Student: The target is a TIGR01244 family phosphatase from Phyllobacteriaceae, possibly just one domain of it.

Target sequence: MDIKYIAADVAVCGQISQADIAALRAQGFKSLICNRPDGESADQVDAEDIRSVAVAAGLEFRFIPVSPATGITPDNLQNTIDALEELPRPIFAYCRSGARSANLYQAAVMRGARP

Starting antibody Fv, with heavy (HC) and light (LC) chains each numbered sequentially: VH: DVQLQESGPSLVKPSQTLSLTCSVTGDSKRRRVLSWIRKFPGNRLEYMGYVLFYGITNYNPSLKSRISITRDTSKNQYYLDLNSVTTEDTATYYCANGIGEYWGQGTLVTVSA VL: DIVLTQSPATLSVTPGNSVSLSCRASQSVSFFLHWYQQKSHESPRLLIKFAYILESGIPSRFSGSGSGTDFTLSINSVETEDFGMYFCQQDNLFPFTFGGGTKLEIK

Predicted complex (target, then binder):
Amino acid sequence: MDIKYIAADVAVCGQISQADIAALRAQGFKSLICNRPDGESADQVDAEDIRSVAVAAGLEFRFIPVSPATGITPDNLQNTIDALEELPRPIFAYCRSGARSANLYQAAVMRGARP
Amino acid sequence: DVQLQESGPSLVKPSQTLSLTCSVTGDSKRRRVLSWIRKFPGNRLEYMGYVLFYGITNYNPSLKSRISITRDTSKNQYYLDLNSVTTEDTATYYCANGIGEYWGQGTLVTVSA
Amino acid sequence: DIVLTQSPATLSVTPGNSVSLSCRASQSVSFFLHWYQQKSHESPRLLIKFAYILESGIPSRFSGSGSGTDFTLSINSVETEDFGMYFCQQDNLFPFTFGGGTKLEIK
């Protein structure tokens, strides 16, 4: 995993697998956000399969997909603002490369989200 | 449960600096974007500028050479300085958090000789 | 600067009737358009964010629609506490700007 911190307690990354959850917990992450819609590539682990393992490991999970076709929308932006307010920190967000996760974070913070 | 309150003088003389404080209380949301907005006589609203959590500011170009927005994170206070005021700066000044989920009560500042 | 034009300037309504308030932007603001209510001697109150998302605690008789340049605030069955000023505001392009407002008053 190539984890990039975009704030003191918020990090982004590309696609992960179930095997990565133990390492994320060991690094102190309390919450995961999946920003990748299911089915973007053949080797992609579906969001629900990640959620299942993350919740079993005691992590909070949010699915807030950002489609490459539609990008940031009122709904996924508002859901991100809510997640940044509500989720225990540190937060780990992922998509294919981490770029959509980072862009959505910046849009939310610019509009009053907790950084 | 977030509360914002503006404080400062209600009367400022032309050519002086208008200095206002926004005090934020109530929760851990204190690190959000903080904005200054003013309302002129006649109901016209002007967005003056903002400061981000990391201290990055952005100022309305109409005010660029006169405006400064600063903060003291230890006191959870934000400051507006507007230099070289004229009677045209008479307005009610507000601080607001985020996109305006929370606003201060507003403070009327009159610029008069 | 993006100019937001609100119409009508004044709207007179009998309580119980429904109204729509218009906000038109001089260029696209995507969905980055918000609606505020301001009553006499009060601070603005956020009603609708991101064109159509209802702010927590705001009655469901308020709704927003539109994207790009044409936006509408609708109030279904106006109540007496709804009278006051309504402003739209964009945060798509800095400097952020407000509309001139619509005064909603009793007929």

Tutor: Every structure and outcome here is a computed prediction, with no experimental check.

Student: What does HC I56R do?

Tutor: Predicted affinity falls. HC Ile56, in CDR-H2, has no steady contact with the target, and the mutant cannot be placed reliably, so the contacts don't explain the loss. The starting design remains the parent.

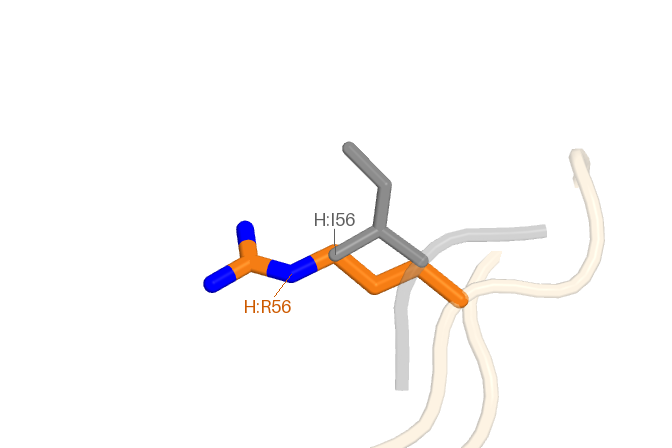
HC I56R, with no target residue near enough to draw; close-ups show old side chains in gray, new ones in orange and target residues in blue. Only one of the repeated predictions is pictured each time, with dashes for its possible hydrogen bonds; some don't hold up in repeat predictions, and the text doesn't count them.

Student: What about HC V33H with LC F50Y and Y52I?

Tutor: The calculation strongly disfavors them and finds no dependable binding arrangement. In the parent, HC Val33 touches target Met110. In CDR-L2, LC Phe50 rests against target Pro74, Leu77, Ile81 and Arg111, while LC Tyr52 touches Pro74 and hydrogen-bonds to Asp75. Adding polarity to a largely greasy patch or removing that bond could hurt, but the effects can't be separated.

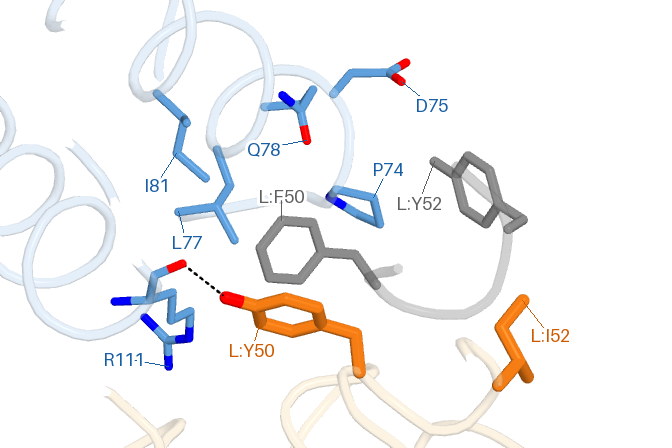
LC F50Y and Y52I beside target Pro74, Asp75, Leu77, Gln78, Ile81 and Arg111.

Student: And HC R32Q with F53E?

Tutor: This is expected to be a much weaker binder, and its placement is uncertain. The parent's HC Arg32 forms a salt bridge with target Glu85 and a hydrogen bond to the Gly112 backbone, and HC Phe53 lies against Pro115. Glutamine cannot form that salt bridge, and glutamate is probably a poor partner for a proline ring.

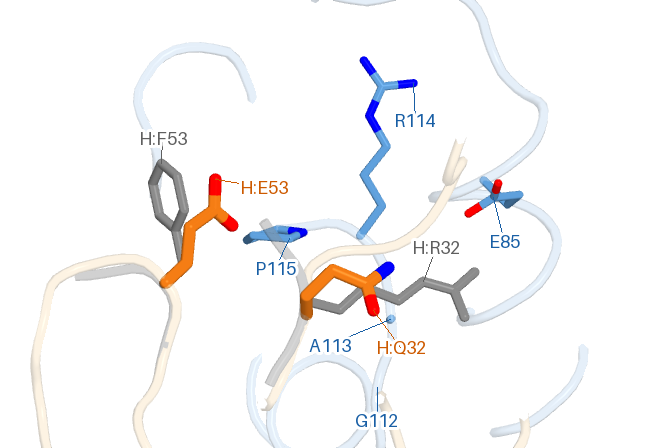
HC R32Q and F53E laid onto the parent's pose, near target Glu85 and Gly112 through Pro115.

Student: How does HC S28R with LC F50E and I53V fare?

Tutor: Predicted affinity is about the same, so the parent stays. HC position 28 makes no lasting contact either way. LC Glu50 gives up the phenylalanine's hydrophobic contacts but forms a salt bridge with target Arg111, and the shorter LC Val53 no longer reaches Pro74. The binder shifts, gaining contacts with target Val109, Ala113 and Arg114 while losing others, including the hydrogen bond from LC Lys49 to Gln78. Gains and losses may cancel.

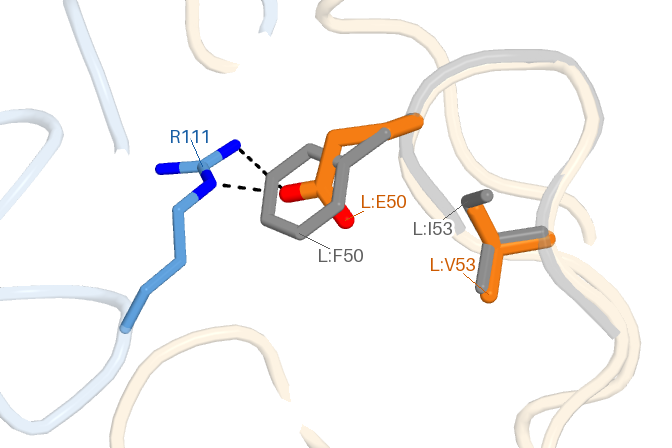
LC F50E and I53V near target Arg111, with the parent laid onto the new pose.

Student: What happens with HC R32Y and F53Y plus LC I53L?

Tutor: Predicted affinity rises, and this mutant becomes the parent. HC Tyr32, in CDR-H1, loses the arginine's salt bridge and hydrogen bond but lies along the target's tail, from Gly112 through Pro115. HC Tyr53 keeps the Pro115 contact, and LC Leu53 touches Gln78 as well as Pro74. Broader contact plausibly outweighs the lost bonds, though no single mutation can take the credit.

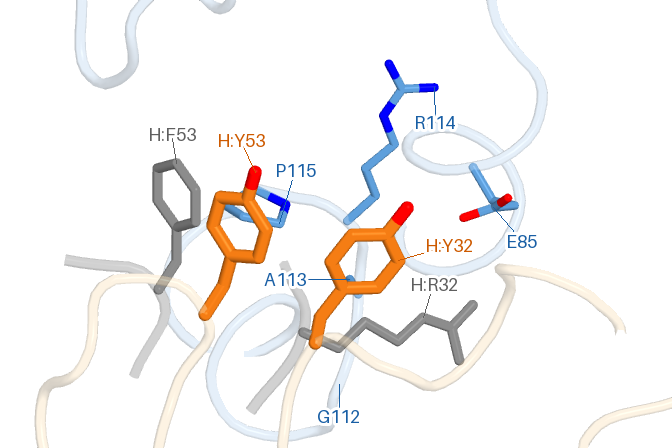
HC R32Y and F53Y with target Glu85 and Gly112 through Pro115.

Student: What does HC V33K do?

Tutor: It is predicted to strengthen binding and is carried forward. In the current parent, HC Val33 touches target Gly112. Lysine keeps that contact and adds a hydrogen bond to the backbone of Met110. That residue lies near the end of a helix, where free carbonyl oxygens often welcome a positively charged donor, which may explain the gain.

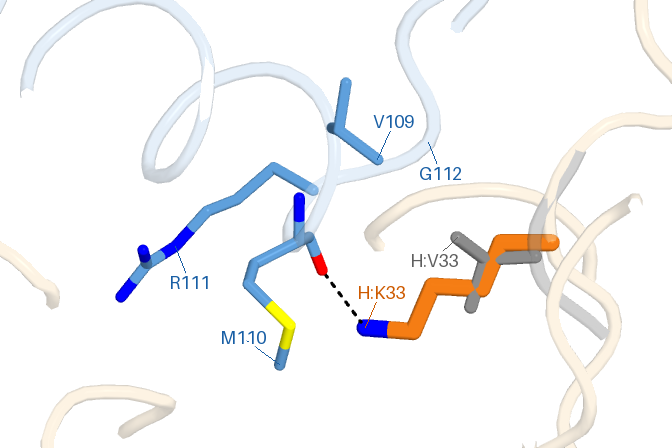
HC V33K beside target Val109, Met110, Arg111 and Gly112.

Student: And LC F32D?

Tutor: Predicted affinity is far lower. LC Phe32, in CDR-L1, sits against target Leu77 and Arg111. Aspartate forms a salt bridge with Arg111 but loses Leu77. The HC Lys33 hydrogen bond also goes, as do HC Ile99's contact with Arg111 and LC Asp91's backbone hydrogen bond to it. The ring seems to support a network that one extra charge pair cannot replace.

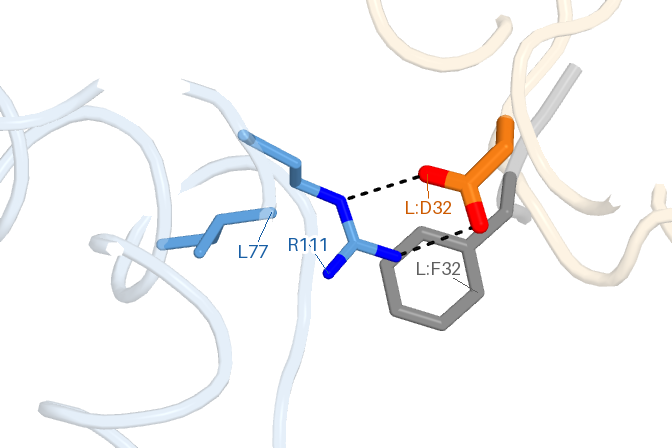
LC F32D with target Leu77 and Arg111.

Student: What about HC L52V with LC F50V?

Tutor: These are predicted to weaken binding greatly, leaving no trustworthy model of the complex. In the parent, HC Leu52 touches target Met110, and LC Phe50 spans the patch from Pro74 to Arg111. Valine may be too short at either site, and unlike the earlier LC Glu50, it offers no compensating salt bridge.

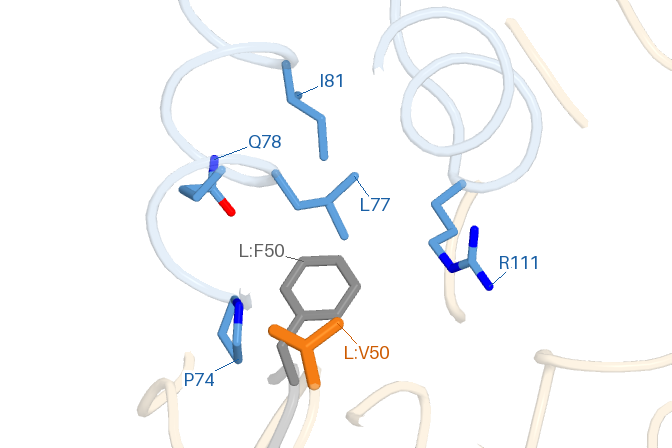
LC F50V near target Pro74, Leu77, Gln78, Ile81 and Arg111.

Student: How do HC K29R and Y54N turn out?

Tutor: Predicted affinity is higher, making this the new parent. HC Lys29 only touches target Glu85, whereas arginine also forms a salt bridge with it. HC Asn54 loses the tyrosine's contact with Pro115. The salt bridge is the likelier source of the gain, but neither mutation is tested alone.

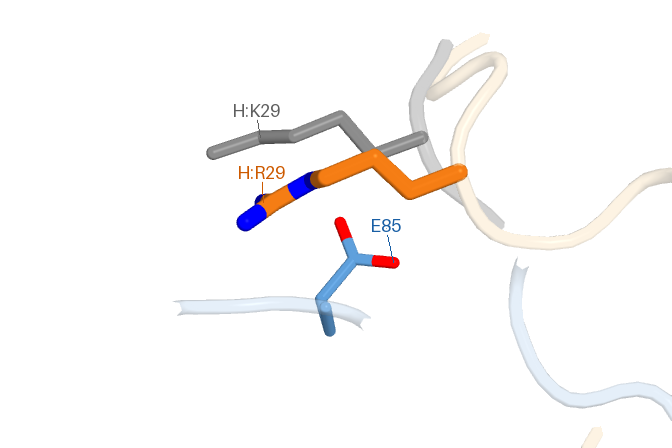
HC K29R beside target Glu85.

Student: And LC F94L?

Tutor: Predicted affinity hardly moves, and the mutation isn't kept. Neither side chain at this CDR-L3 position contacts the target consistently.

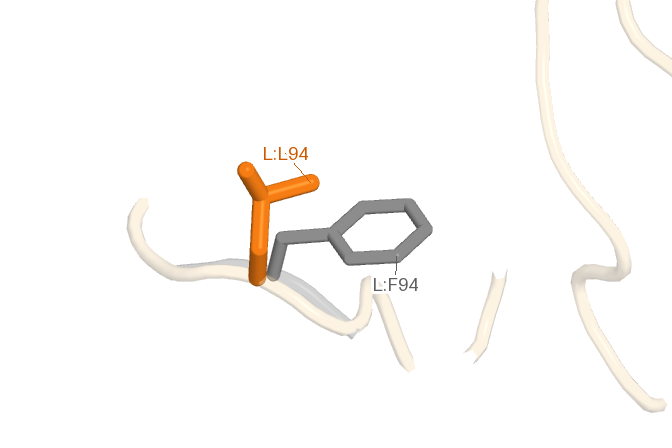
LC F94L, with no target residue near enough to draw.

Student: What comes of HC G98L with LC D91R?

Tutor: Predicted affinity falls sharply, and the binder has no well-defined position. The parent's LC Asp91 holds target Arg111 through a salt bridge and a backbone hydrogen bond, so an arginine there would likely repel it. HC Gly98, in CDR-H3, just grazes Arg111 and Gly112, and leucine could crowd them. Either mutation might be responsible.

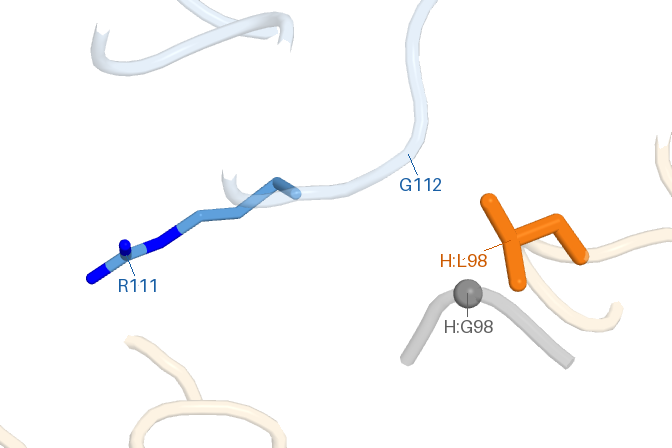
HC G98L near target Arg111 and Gly112.

Student: What about HC Y32W with LC K49S?

Tutor: The pair is heavily disfavored by the calculation. HC Trp32 still lies along the tail and adds hydrogen bonds to target Glu85 and Gly112. In the framework, LC Ser49 bonds to Arg111, where lysine bonded to Gln78. The binder moves, and HC Arg29 gains salt bridges with target Asp82 and Glu86, but LC Phe31 loses Leu77, LC Phe50 loses Ile81, and LC Tyr52 loses its Asp75 bond. The new polar contacts apparently don't repay the loosened LC grip.

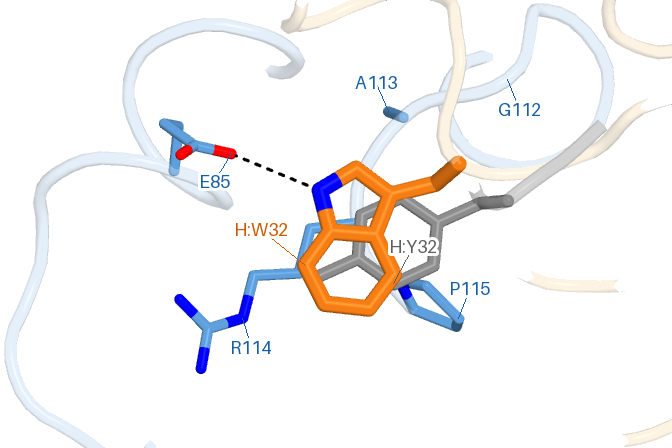
HC Y32W with target Glu85 and Gly112 through Pro115.

Student: And HC L34I and I99L with LC Y52K?

Tutor: The calculation shows no clear preference, so the parent stands. HC position 34 stays out of contact, and HC Leu99 touches target Arg111 as isoleucine did. LC Lys52 keeps Pro74 and turns the hydrogen bond with Asp75 into a salt bridge. HC Asp27 also comes close to the like-charged target Glu85, which might offset a gain.

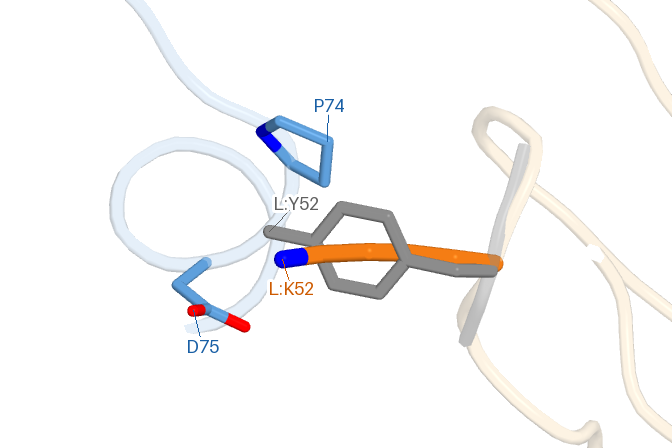
LC Y52K, from the triple mutant, with target Pro74 and Asp75.

Student: What does LC Y52K do alone?

Tutor: Predicted affinity is again essentially unchanged, so there seems to be no gain to offset. Lysine makes the same Pro74 contact and Asp75 salt bridge, which appears worth about as much as tyrosine's hydrogen bond. The parent keeps tyrosine.

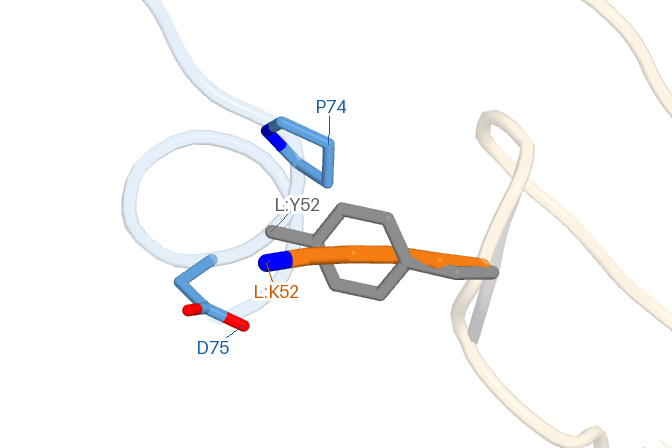
LC Y52K alone, with target Pro74 and Asp75.

Student: What about HC K33Q with LC F31Y and F32Q?

Tutor: A far weaker binder is expected, with no reliable placement. In the parent, HC Lys33 bonds to the target's Met110 backbone, LC Phe31 covers Ile72, Thr73, Pro74 and Leu77, and LC Phe32 touches Arg111. The mutant removes a helpful charge and makes both LC sites more polar. Losing LC Phe32 fits the F32D result, though any of the three could contribute.

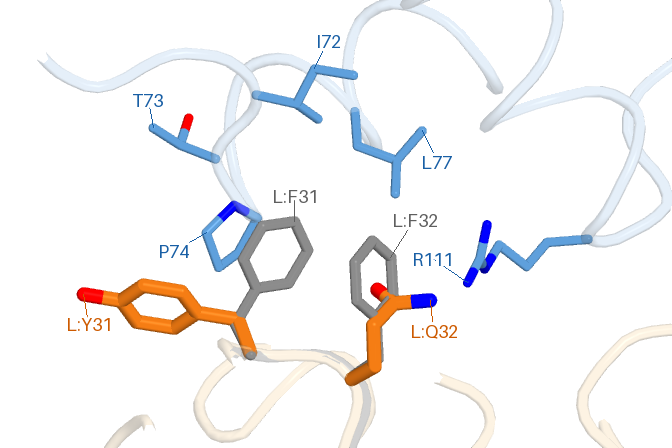
LC F31Y and F32Q laid onto the parent's pose, near target Ile72, Thr73, Pro74, Leu77 and Arg111.

Student: Which design is best overall?

Tutor: The one carrying HC K29R, R32Y, V33K, F53Y and Y54N with LC I53L. Its predicted affinity is far above the starting design's, and its interface is modelled with confidence.

Its sequence: VH: DVQLQESGPSLVKPSQTLSLTCSVTGDSRRRYKLSWIRKFPGNRLEYMGYVLYNGITNYNPSLKSRISITRDTSKNQYYLDLNSVTTEDTATYYCANGIGEYWGQGTLVTVSA VL: DIVLTQSPATLSVTPGNSVSLSCRASQSVSFFLHWYQQKSHESPRLLIKFAYLLESGIPSRFSGSGSGTDFTLSINSVETEDFGMYFCQQDNLFPFTFGGGTKLEIK

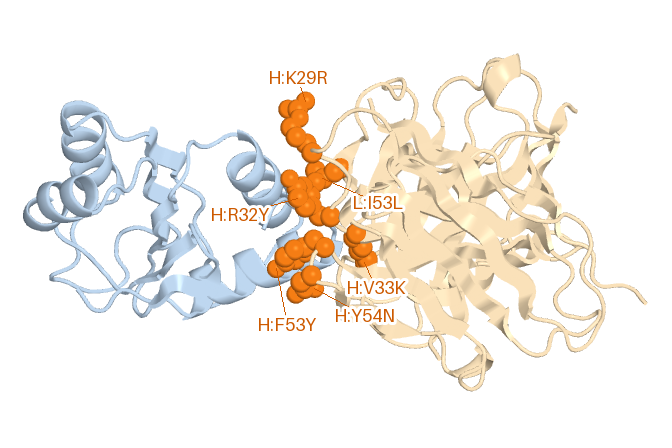
The final complex, with the target in pale blue, the binder in pale orange and side chains that differ from the start as orange spheres.

Student: So what does this target want from a binder?

Tutor: The predictions favor surrounding target Arg111 with an acid at LC 91, an aromatic ring at LC 32 and an aliphatic side chain at HC 99. Phenylalanines at LC 31 and 50 suit the hydrophobic patch around target Pro74 and Leu77. At its edge, LC Lys49 and Leu53 meet Gln78, and either tyrosine or lysine at LC 52 serves Asp75.

On the HC, the favored design has tyrosines at 32 and 53 along the target's tail, leucine at 52 against Met110, lysine at 33 for the Met110 backbone, and arginine at 29 for Glu85.

The predictions argue against making LC 32 polar and, less cleanly because the mutations come in groups, against a positive charge at LC 91, bulk at HC 98, or smaller hydrophobic side chains at HC 52 and LC 50. Extra salt bridges bring no predicted gain in the mutants that sacrifice hydrophobic contacts for them.